The target is a CoA-binding domain-containing protein, or possibly one domain of it: MILELTCKILKESKTVAVVGISNKMERDSGRIAELLKRRGYDVVGVHPTLKEVFGIPVYASLKDIPHKIDLVDVFLSSDKVPMIMDDVLAIKPKYLWFQFGVINDEAASLAEQNGIPTVQNRCVAIELNVC

The starting binder is an antibody Fv: VH: EVQLQESGPSLVKPSQTLSLTCSVTGDSQSAYRLSWIRKFPGNKLEYMGYIDILGSTYYHPSLKSRISITRDTSKNQHYLQLSSVTTEDTATYYCANKNGEYWGEGTLVTVSA VL: DIVLTQSPATLSVTPGDSVSLSCRASQSVDNDLHWYQQKSHESPRLLIKYASRSMSGIPSRFSGSGSGTDFTLSINSVETEDFGMYFCQQSESNTYTFGGGTKLEIK

Structure prediction before any mutation:
């Protein structure tokens, strides 16, 4: 059996920050955060104005989170990913994950150069079901 | 790129179950979140329901007792079943991705004795 | 469910006219209101997402505005290819609904 990076990340992570969390049913981020919570992860959200989504506490920035984060799970548009990279490098998560449609090779390379393995254009919910 | 195609019978008798398939090509990720919409004679649209990335379904309340939306992600297919049909279910049926960006061509289903 | 009421039901215009189409929601949908065009023998086409966000490839003569319960689709200088049906759709609740539609037809 191969040890896929995605399955390794999900197995080795306990704390997850969902960046761009939304309470809108049209968007996946809140529902996926809820799934991760049900699967035993310690989940928080990041959104500039929301304080809670589906019972999950939400912080204004990654730096505001009062505990260590293993996995940063990003639901931002690709062109907005650079906005969080200073925070990502400052909090030094184990892994960085860009969800479906989120692709930013420059940001991913920056994370990799700083020792943060990065996955792009994948869905944690789908990968969790096949791990 | 992403293509959706409805298939199934064009004629169904009253009281039977209408069954349609939506096949997705071009992007397997789009196969995880599809909707069914129908257009009645007289140019009225009804959002019948959708299935989300987690497999949860959400149905229009007027259809809830008769509708089933399911998927087989290994085949990139979604399925609509509508039971106990009447002539009022005659419509063009569309599948679309949940965000509304990609639509099938639609398939006319006539319910007639 | 959330009822969307579109008006007028039919709008007869000459190419070159500018028009406004109304969508009123039975309760607030915030900005979770989207506009579709459907021409004869075609599938619906998404024009405007989230009340005012134009989709890629949509002519600039189409614009959307509003929030809460009252929304407008504006078409500046209607062209012959614009005739057809226009629908609003809400996604605020998990039971999505369409409005009854406005038919834009040649006078």
């Amino acid at each position: 059996m191969i040890l896929e990076l995605t399955c390794k990340i999900l197995k080795e992570s306990k704390t997850v920050a969902v960046v761009g969390i939304s309470n809108k049913m049209e968007r996946d981020s809140g529902r996926i955060a809820e799934l991760l919570k049900r699967r035993g992860y310690d989940v928080v959200g990041v959104h500039p104005t929301l304080k809670e989504v589906f019972g999950i506490p939400v912080y204004a920035s990654l730096k505001d989170i009062p505990h260590k984060i293993d996995l940063v799970d990003v639901f931002l548009s690709s062109d907005k990913v650079p906005m969080i990279m200073d925070d990502v490098l400052a909090i030094k998560p184990k892994y960085l994950w860009f969800q479906f449609g989120v692709i930013n090779d420059e940001a991913a390379s920056l994370a990799e150069q700083n020792g943060i393995p990065t996955v792009q254009n994948r869905c944690v919910a789908i990968e969790l079901n096949v791990c | 790129e992403v293509q959706l195609q409805e298939s199934g019978p064009s004629l169904v008798k009253p009281s039977q179950t209408l069954s349609l398939t939506c096949s997705v090509t071009g992007d397997s990720q789009s196969a995880y979140r599809l909707s069914w919409i129908r257009k009645f004679p007289g140019n009225k649209l009804e959002y019948m329901g959708y299935i989300d990335i987690l497999g949860s379904t959400y149905y229009h309340p007027s259809l809830k007792s008769r509708i089933s939306i399911t998927r087989d992600t290994s085949k990139n297919q979604h399925y609509l079943q509508l039971s106990s049909v009447t002539t009022e279910d005659t419509a063009t049926y569309y599948c679309a991705n949940k965000n509304g960006e990609y639509w099938g061509e639609g398939t006319l289903v006539t319910v007639s004795a | 469910d959330i009822v969307l009421t579109q008006s007028p039901a039919t709008l007869s215009v000459t190419p070159g006219d500018s028009v406004s189409l109304s969508c009123r929601a039975s309760q607030s949908v915030d900005n979770d209101l989207h506009w579709y065009q459907q021409k004869s023998h075609e599938s619906p086409r998404l024009l405007i997402k989230y009340a005012s966000r134009s989709m890629s490839g949509i002519p600039s003569r189409f614009s959307g505005s509003g929030s809460g319960t009252d929304f407008t689709l504006s078409i500046n200088s209607v062209e012959t290819e614009d005739f057809g049906m226009y629908f609003c759709q809400q996604s605020e609740s998990n039971t999505y609904t369409f409005g009854g539609g406005t038919k834009l037809e040649i006078k």

The site combines a mostly charged loop (Lys24, Met25, Glu26, Arg27), a helix carrying Asp28, Arg31, Ile32 and Leu35, and a hydrophobic patch around Phe100, Cys123 and Ile126. Binder residues are marked VH or VL, and unmarked residues belong to the target. Numbering runs sequentially along each chain. All structures and binding effects here come from computation, not measurement.

Should the VH Q29L/VL D32H mutant be considered a downgrade from the starting design?

Prediction: Yes, a downgrade. In the starting design, VH Gln29 in CDR-H1 rests against Phe100, and VL Asp32 in CDR-L1 forms a salt bridge with Lys24. The mutant cannot be placed reliably on the target. A mostly neutral histidine would give up the charge pair, but either mutation could be responsible. The starting design remains the current lead.

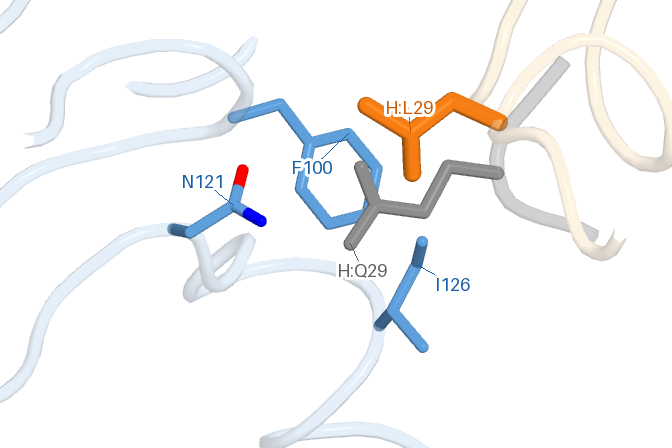
VH Q29L is overlaid on the earlier design's pose, with the old side chain gray, the new one orange, and target Phe100, Asn121 and Ile126 blue. These views use one predicted model apiece and draw its polar contacts as dashes; the description keeps to bonds found in a majority of the models.

Does VH Q29G improve or worsen binding to the target?

Prediction: It improves it greatly. Glycine only grazes Phe100, where glutamine lay against it, while VL Tyr50 gains a contact with Lys24. The contacts alone do not explain so large a gain, though removing the side chain may give CDR-H1 room or flexibility to settle. This mutant becomes the current lead.

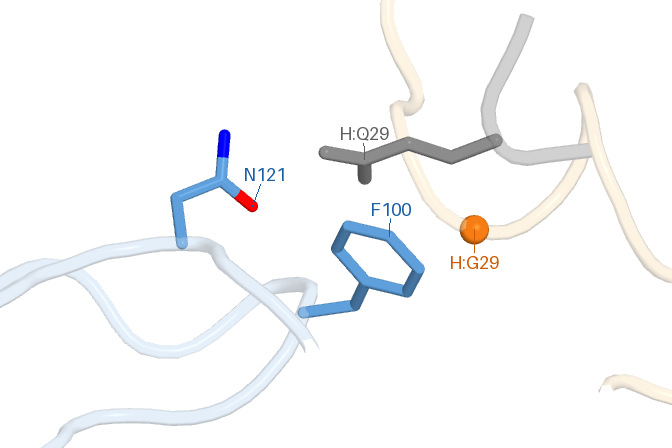
VH Q29G is shown with target Phe100 and Asn121.

Is the interaction likely to be reinforced by VH I53G?

Prediction: No, it is likely to be severely undermined. VH Ile53 in CDR-H2 nestles among Asp28, Ile32 and Phe100, linking the helix to the hydrophobic patch. With glycine there, no convincing binding mode emerges, probably because nothing fills that space. The isoleucine stays.

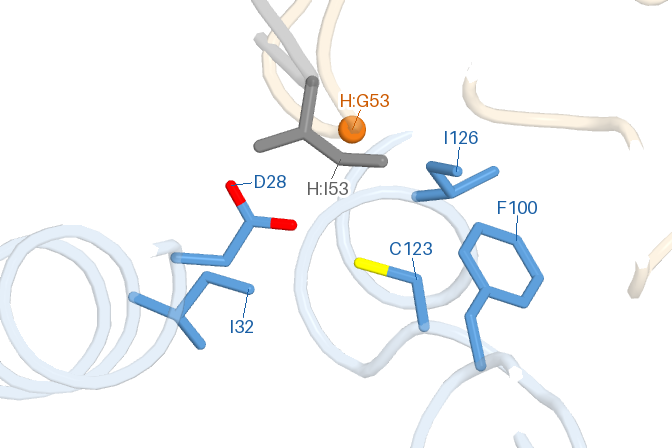
VH I53G is shown with target Asp28, Ile32, Phe100, Cys123 and Ile126.

Would VH R33F/I53V hurt the binder's grip on the target?

Prediction: Yes, it would weaken binding sharply. VH Arg33 in CDR-H1 makes a salt bridge with Asp28, which phenylalanine cannot supply, and valine shortens the reach of VH Ile53 toward Asp28, Ile32 and Phe100. The mutant's placement is uncertain, and the two effects cannot be separated. Neither mutation is kept.

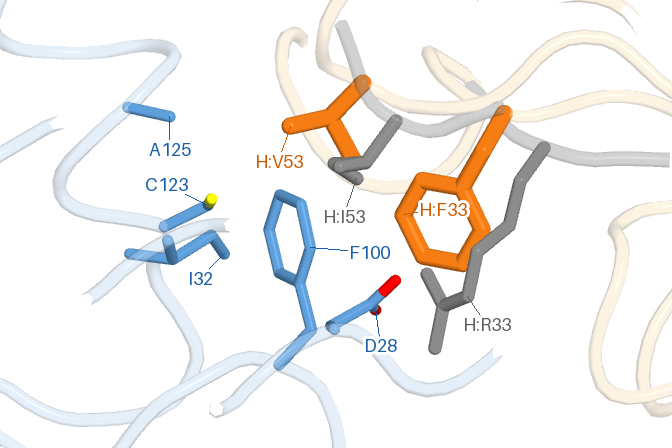
VH R33F/I53V is shown with target Asp28, Ile32, Phe100, Cys123 and Ala125.

Is the effect of VH G29Y/VL N31Q on affinity positive, negative or null?

Prediction: Strongly negative. VH Tyr29 restores packing against Phe100, but VL Gln31 in CDR-L1 loses the hydrogen bond that asparagine made to Lys24. The salt bridge from VL Lys49 to Glu26 also goes, as does the contact between VL Tyr50 and Lys24.

New contacts do not compensate: VH Arg33 bonds to the Glu26 backbone, VH Ile53 reaches Ile126, and VL Asp30 pairs with Lys24. One or both larger side chains may shift the whole fit. The current lead stands.

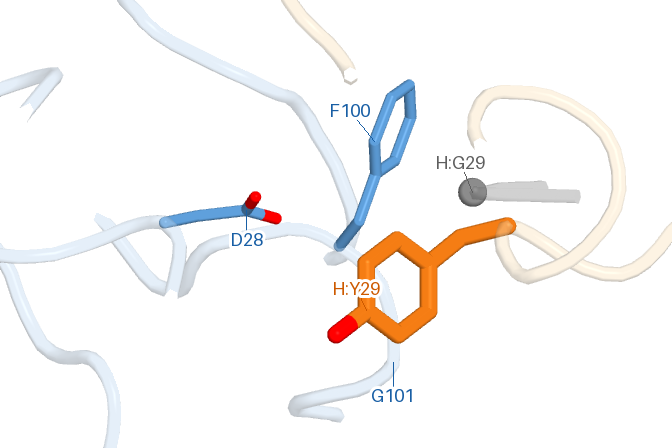
VH G29Y is shown with target Asp28, Phe100 and Gly101.

Hypothetically, would VH Y32V make this a worse binder or a better one?

Prediction: Much worse. VH Tyr32 in CDR-H1 lies against both Phe100 and Ile126, whereas the valine mutant has no well-defined position on the target. Valine is hydrophobic, but probably too short to replace a ring spanning those residues. The tyrosine is retained.

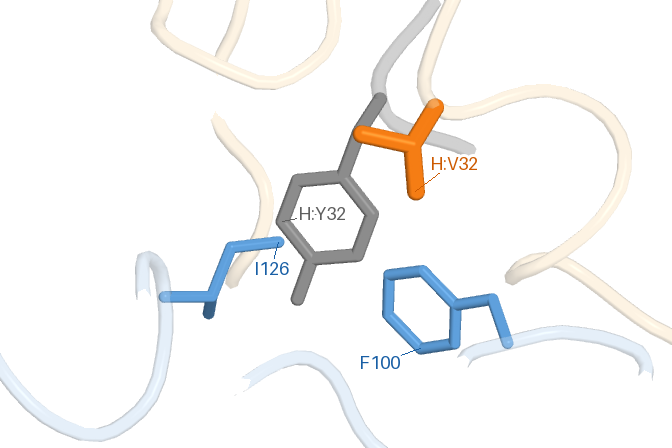
VH Y32V is shown with target Phe100 and Ile126.

Should VL D30Q/N31L count as a downgrade from the current lead?

Prediction: Yes, a large downgrade. In CDR-L1, VL Asp30 brushes Lys24 and VL Asn31 hydrogen-bonds to it. Neither replacement keeps a consistent target contact. Losing a nearby negative charge and a hydrogen-bond acceptor together plausibly leaves the lysine poorly accommodated. Both mutations are dropped.

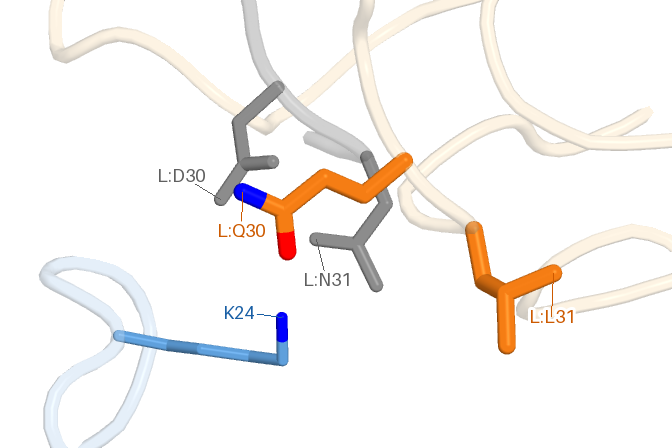
VL D30Q/N31L is shown with target Lys24.

Does VH S28A/K98A improve binding or worsen it?

Prediction: It improves it. In CDR-H1, VH Ala28 keeps the serine's contact with Phe100 but gives up its hydrogen bond to Asn121. In CDR-H3, VH Lys98 contacted Met25 and Glu26 at the start but has no stable partner in the current lead, and its replacement just skims Glu26.

Alanine may suit the nonpolar Phe100 better, or removing an unpaired lysine may lower the cost of burying the interface. Neither mutation is tested alone, and both pass into the new current lead.

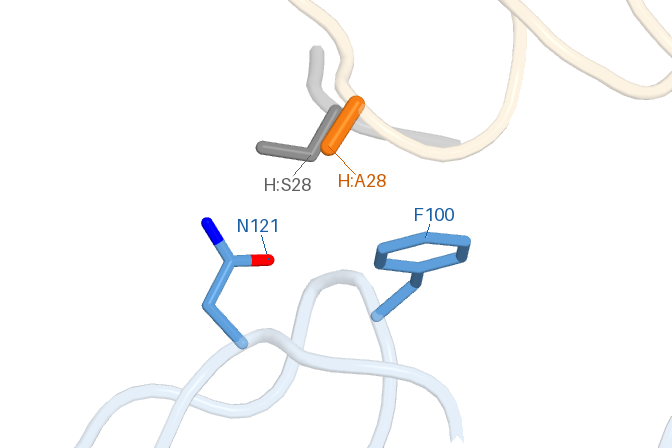
VH S28A is shown with target Phe100 and Asn121.

Is VH G29L/VL S93T likely to reinforce the interaction?

Prediction: No, it is likely to undermine it badly. VH Gly29 has only glancing contact with Phe100, as does VL Ser93 in CDR-L3 with Met25. The mutant yields no dependable complex to inspect. Leucine is the likelier culprit, since every larger residue tried at VH 29 has appeared in a design predicted to be weaker than one with glycine. The current lead is unchanged.

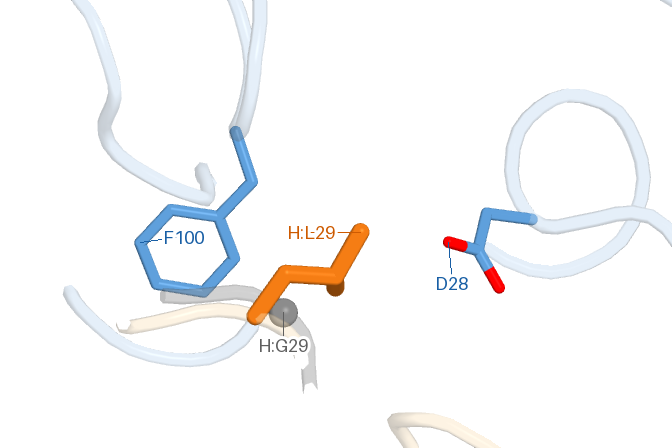
VH G29L is shown with target Asp28 and Phe100.

Would VH I53A loosen the binder's hold on the target?

Prediction: Yes, it would weaken binding greatly. Alanine cuts the side chain that meets Asp28, Ile32 and Phe100 down to a methyl group, and, as with glycine, no reliable arrangement is found. This spot appears to need substantial hydrophobic volume, so VH Ile53 stays.

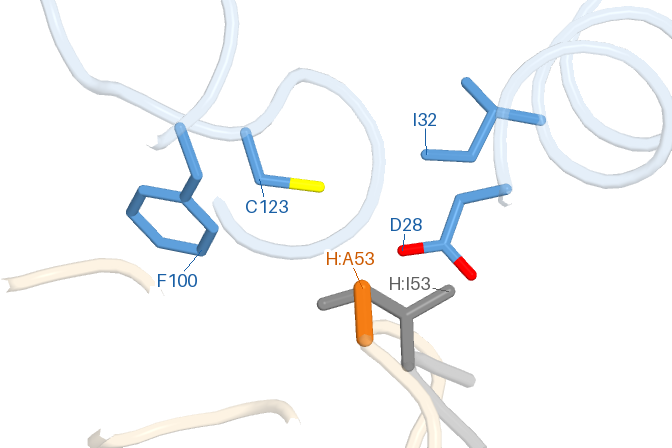
VH I53A is shown with target Asp28, Ile32, Phe100 and Cys123.

Does VL S91Y have a positive, negative or null effect on affinity?

Prediction: Negative. VL Ser91 in CDR-L3 hydrogen-bonds to Glu26, while tyrosine merely leans on it. VL Lys49 loses its salt bridge to Glu26, and VH Asp52 loses its packing against Arg31. VL Arg53 no longer sits near the like-charged Arg27, but any relief seems insufficient. The ring probably crowds a polar arrangement that suits a small hydroxyl side chain, and it is not kept.

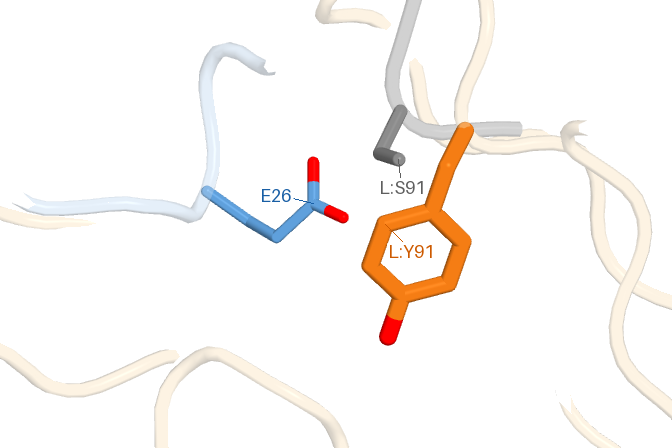
VL S91Y is shown with target Glu26.

Would the combination VL S91Y/Y96K make binding worse or better?

Prediction: Worse. VL Tyr91 again trades a hydrogen bond to Glu26 for packing. VL Tyr96, also in CDR-L3, lightly touched Met25 and Glu26, and lysine finds no lasting partner despite the nearby acid. The VL Lys49 salt bridge and the VH Asp52 packing are lost again, and VL Asp32 now sits close to the like-charged Glu26. Lysine does not appear to rescue VL Tyr91, and the current lead stands.

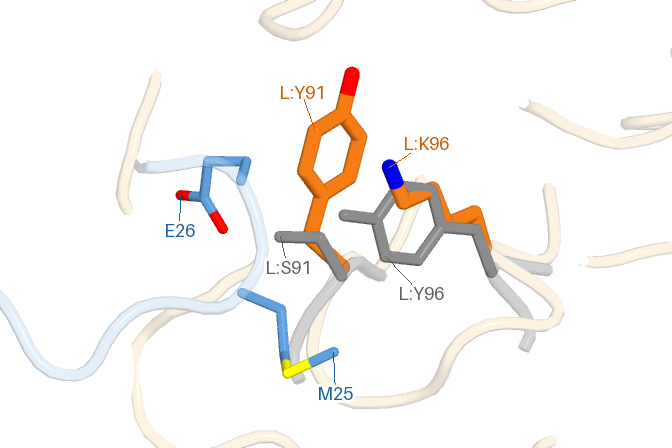
VL S91Y/Y96K is shown with target Met25 and Glu26.

Should VH Y50F be considered a downgrade from the current lead?

Prediction: No, essentially a lateral move. VH Tyr50 in CDR-H2 makes faint contact with Arg31, and phenylalanine makes faint contact with Met25 instead. The hydroxyl seems to contribute little in this setting. With no clear gain, the tyrosine stays.

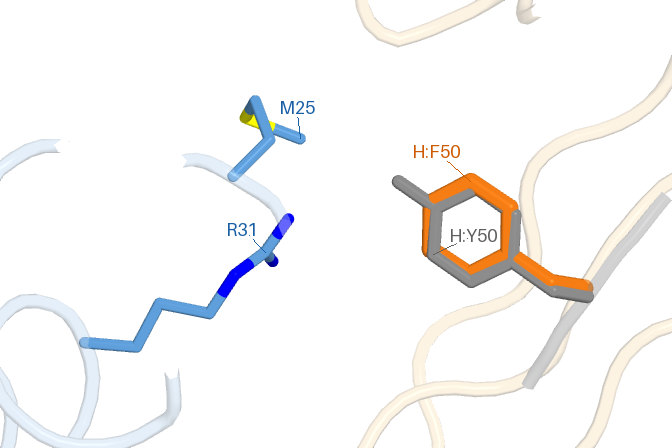
VH Y50F is shown with target Met25 and Arg31.

Does VL S93T/Y96F improve or worsen binding to the target?

Prediction: It improves it. VL Thr93 grazes Met25 just as serine did, but VL Phe96 sits against Met25 and Glu26, which tyrosine hardly reached. Elsewhere, VH Tyr50 and VL Asn94 gain hydrogen bonds to Arg31, and VL Tyr50 gains packing against Glu26. Removing the hydroxyl may let the ring settle closer to the methionine, although threonine could also contribute. Both mutations are kept.

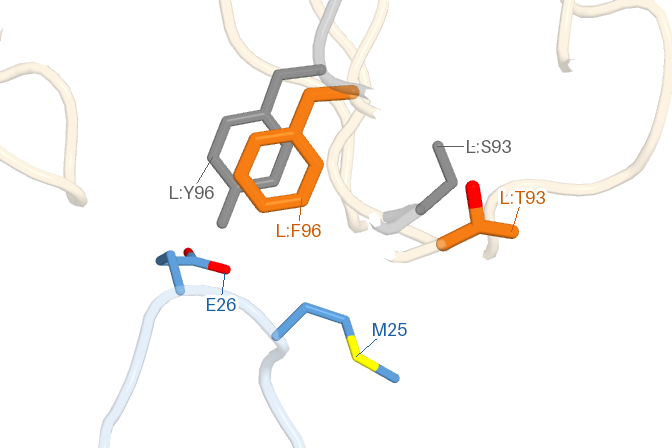
VL S93T/Y96F is shown with target Met25 and Glu26.

The best design overall carries VH S28A/Q29G/K98A and VL S93T/Y96F. It has a confidently modelled interface and is predicted to bind far better than the starting design.

Its sequence is: VH: EVQLQESGPSLVKPSQTLSLTCSVTGDAGSAYRLSWIRKFPGNKLEYMGYIDILGSTYYHPSLKSRISITRDTSKNQHYLQLSSVTTEDTATYYCANANGEYWGEGTLVTVSA VL: DIVLTQSPATLSVTPGDSVSLSCRASQSVDNDLHWYQQKSHESPRLLIKYASRSMSGIPSRFSGSGSGTDFTLSINSVETEDFGMYFCQQSETNTFTFGGGTKLEIK

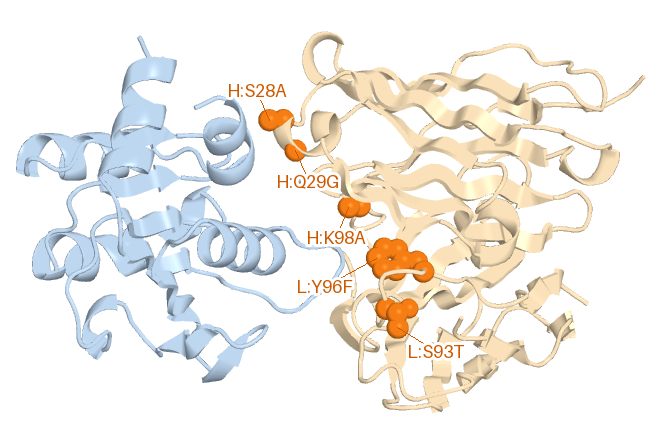
The whole final complex is shown with the target pale blue, the binder pale orange, and side chains that differ from the start as orange spheres.

Against this target, the predictions favor substantial nonpolar side chains over the Phe100 patch, namely an aromatic ring at VH 32 and isoleucine at VH 53. Beside them, small residues do best, most clearly glycine at VH 29. Alanines at VH 28 and VH 98 are favored as a pair, as are VL Thr93 and VL Phe96 near Met25.

The charged residues call for complementary partners. In the best model, Asp28 pairs with VH Arg33, and Lys24 with VL Asn31 and VL Asp32. Glu26 is held by VL Lys49, VL Tyr50 and VL Ser91, while Arg31 meets VH Asp52 and hydrogen-bonds to VH Tyr50, VH Tyr58 and VL Asn94. Most of these partners were not tested individually.

The predictions argue against shrinking VH 32 or VH 53 and against adding bulk at VH 29 or VL 91. On the evidence of paired mutations, they also disfavor removing the polar partners of Lys24 and Asp28.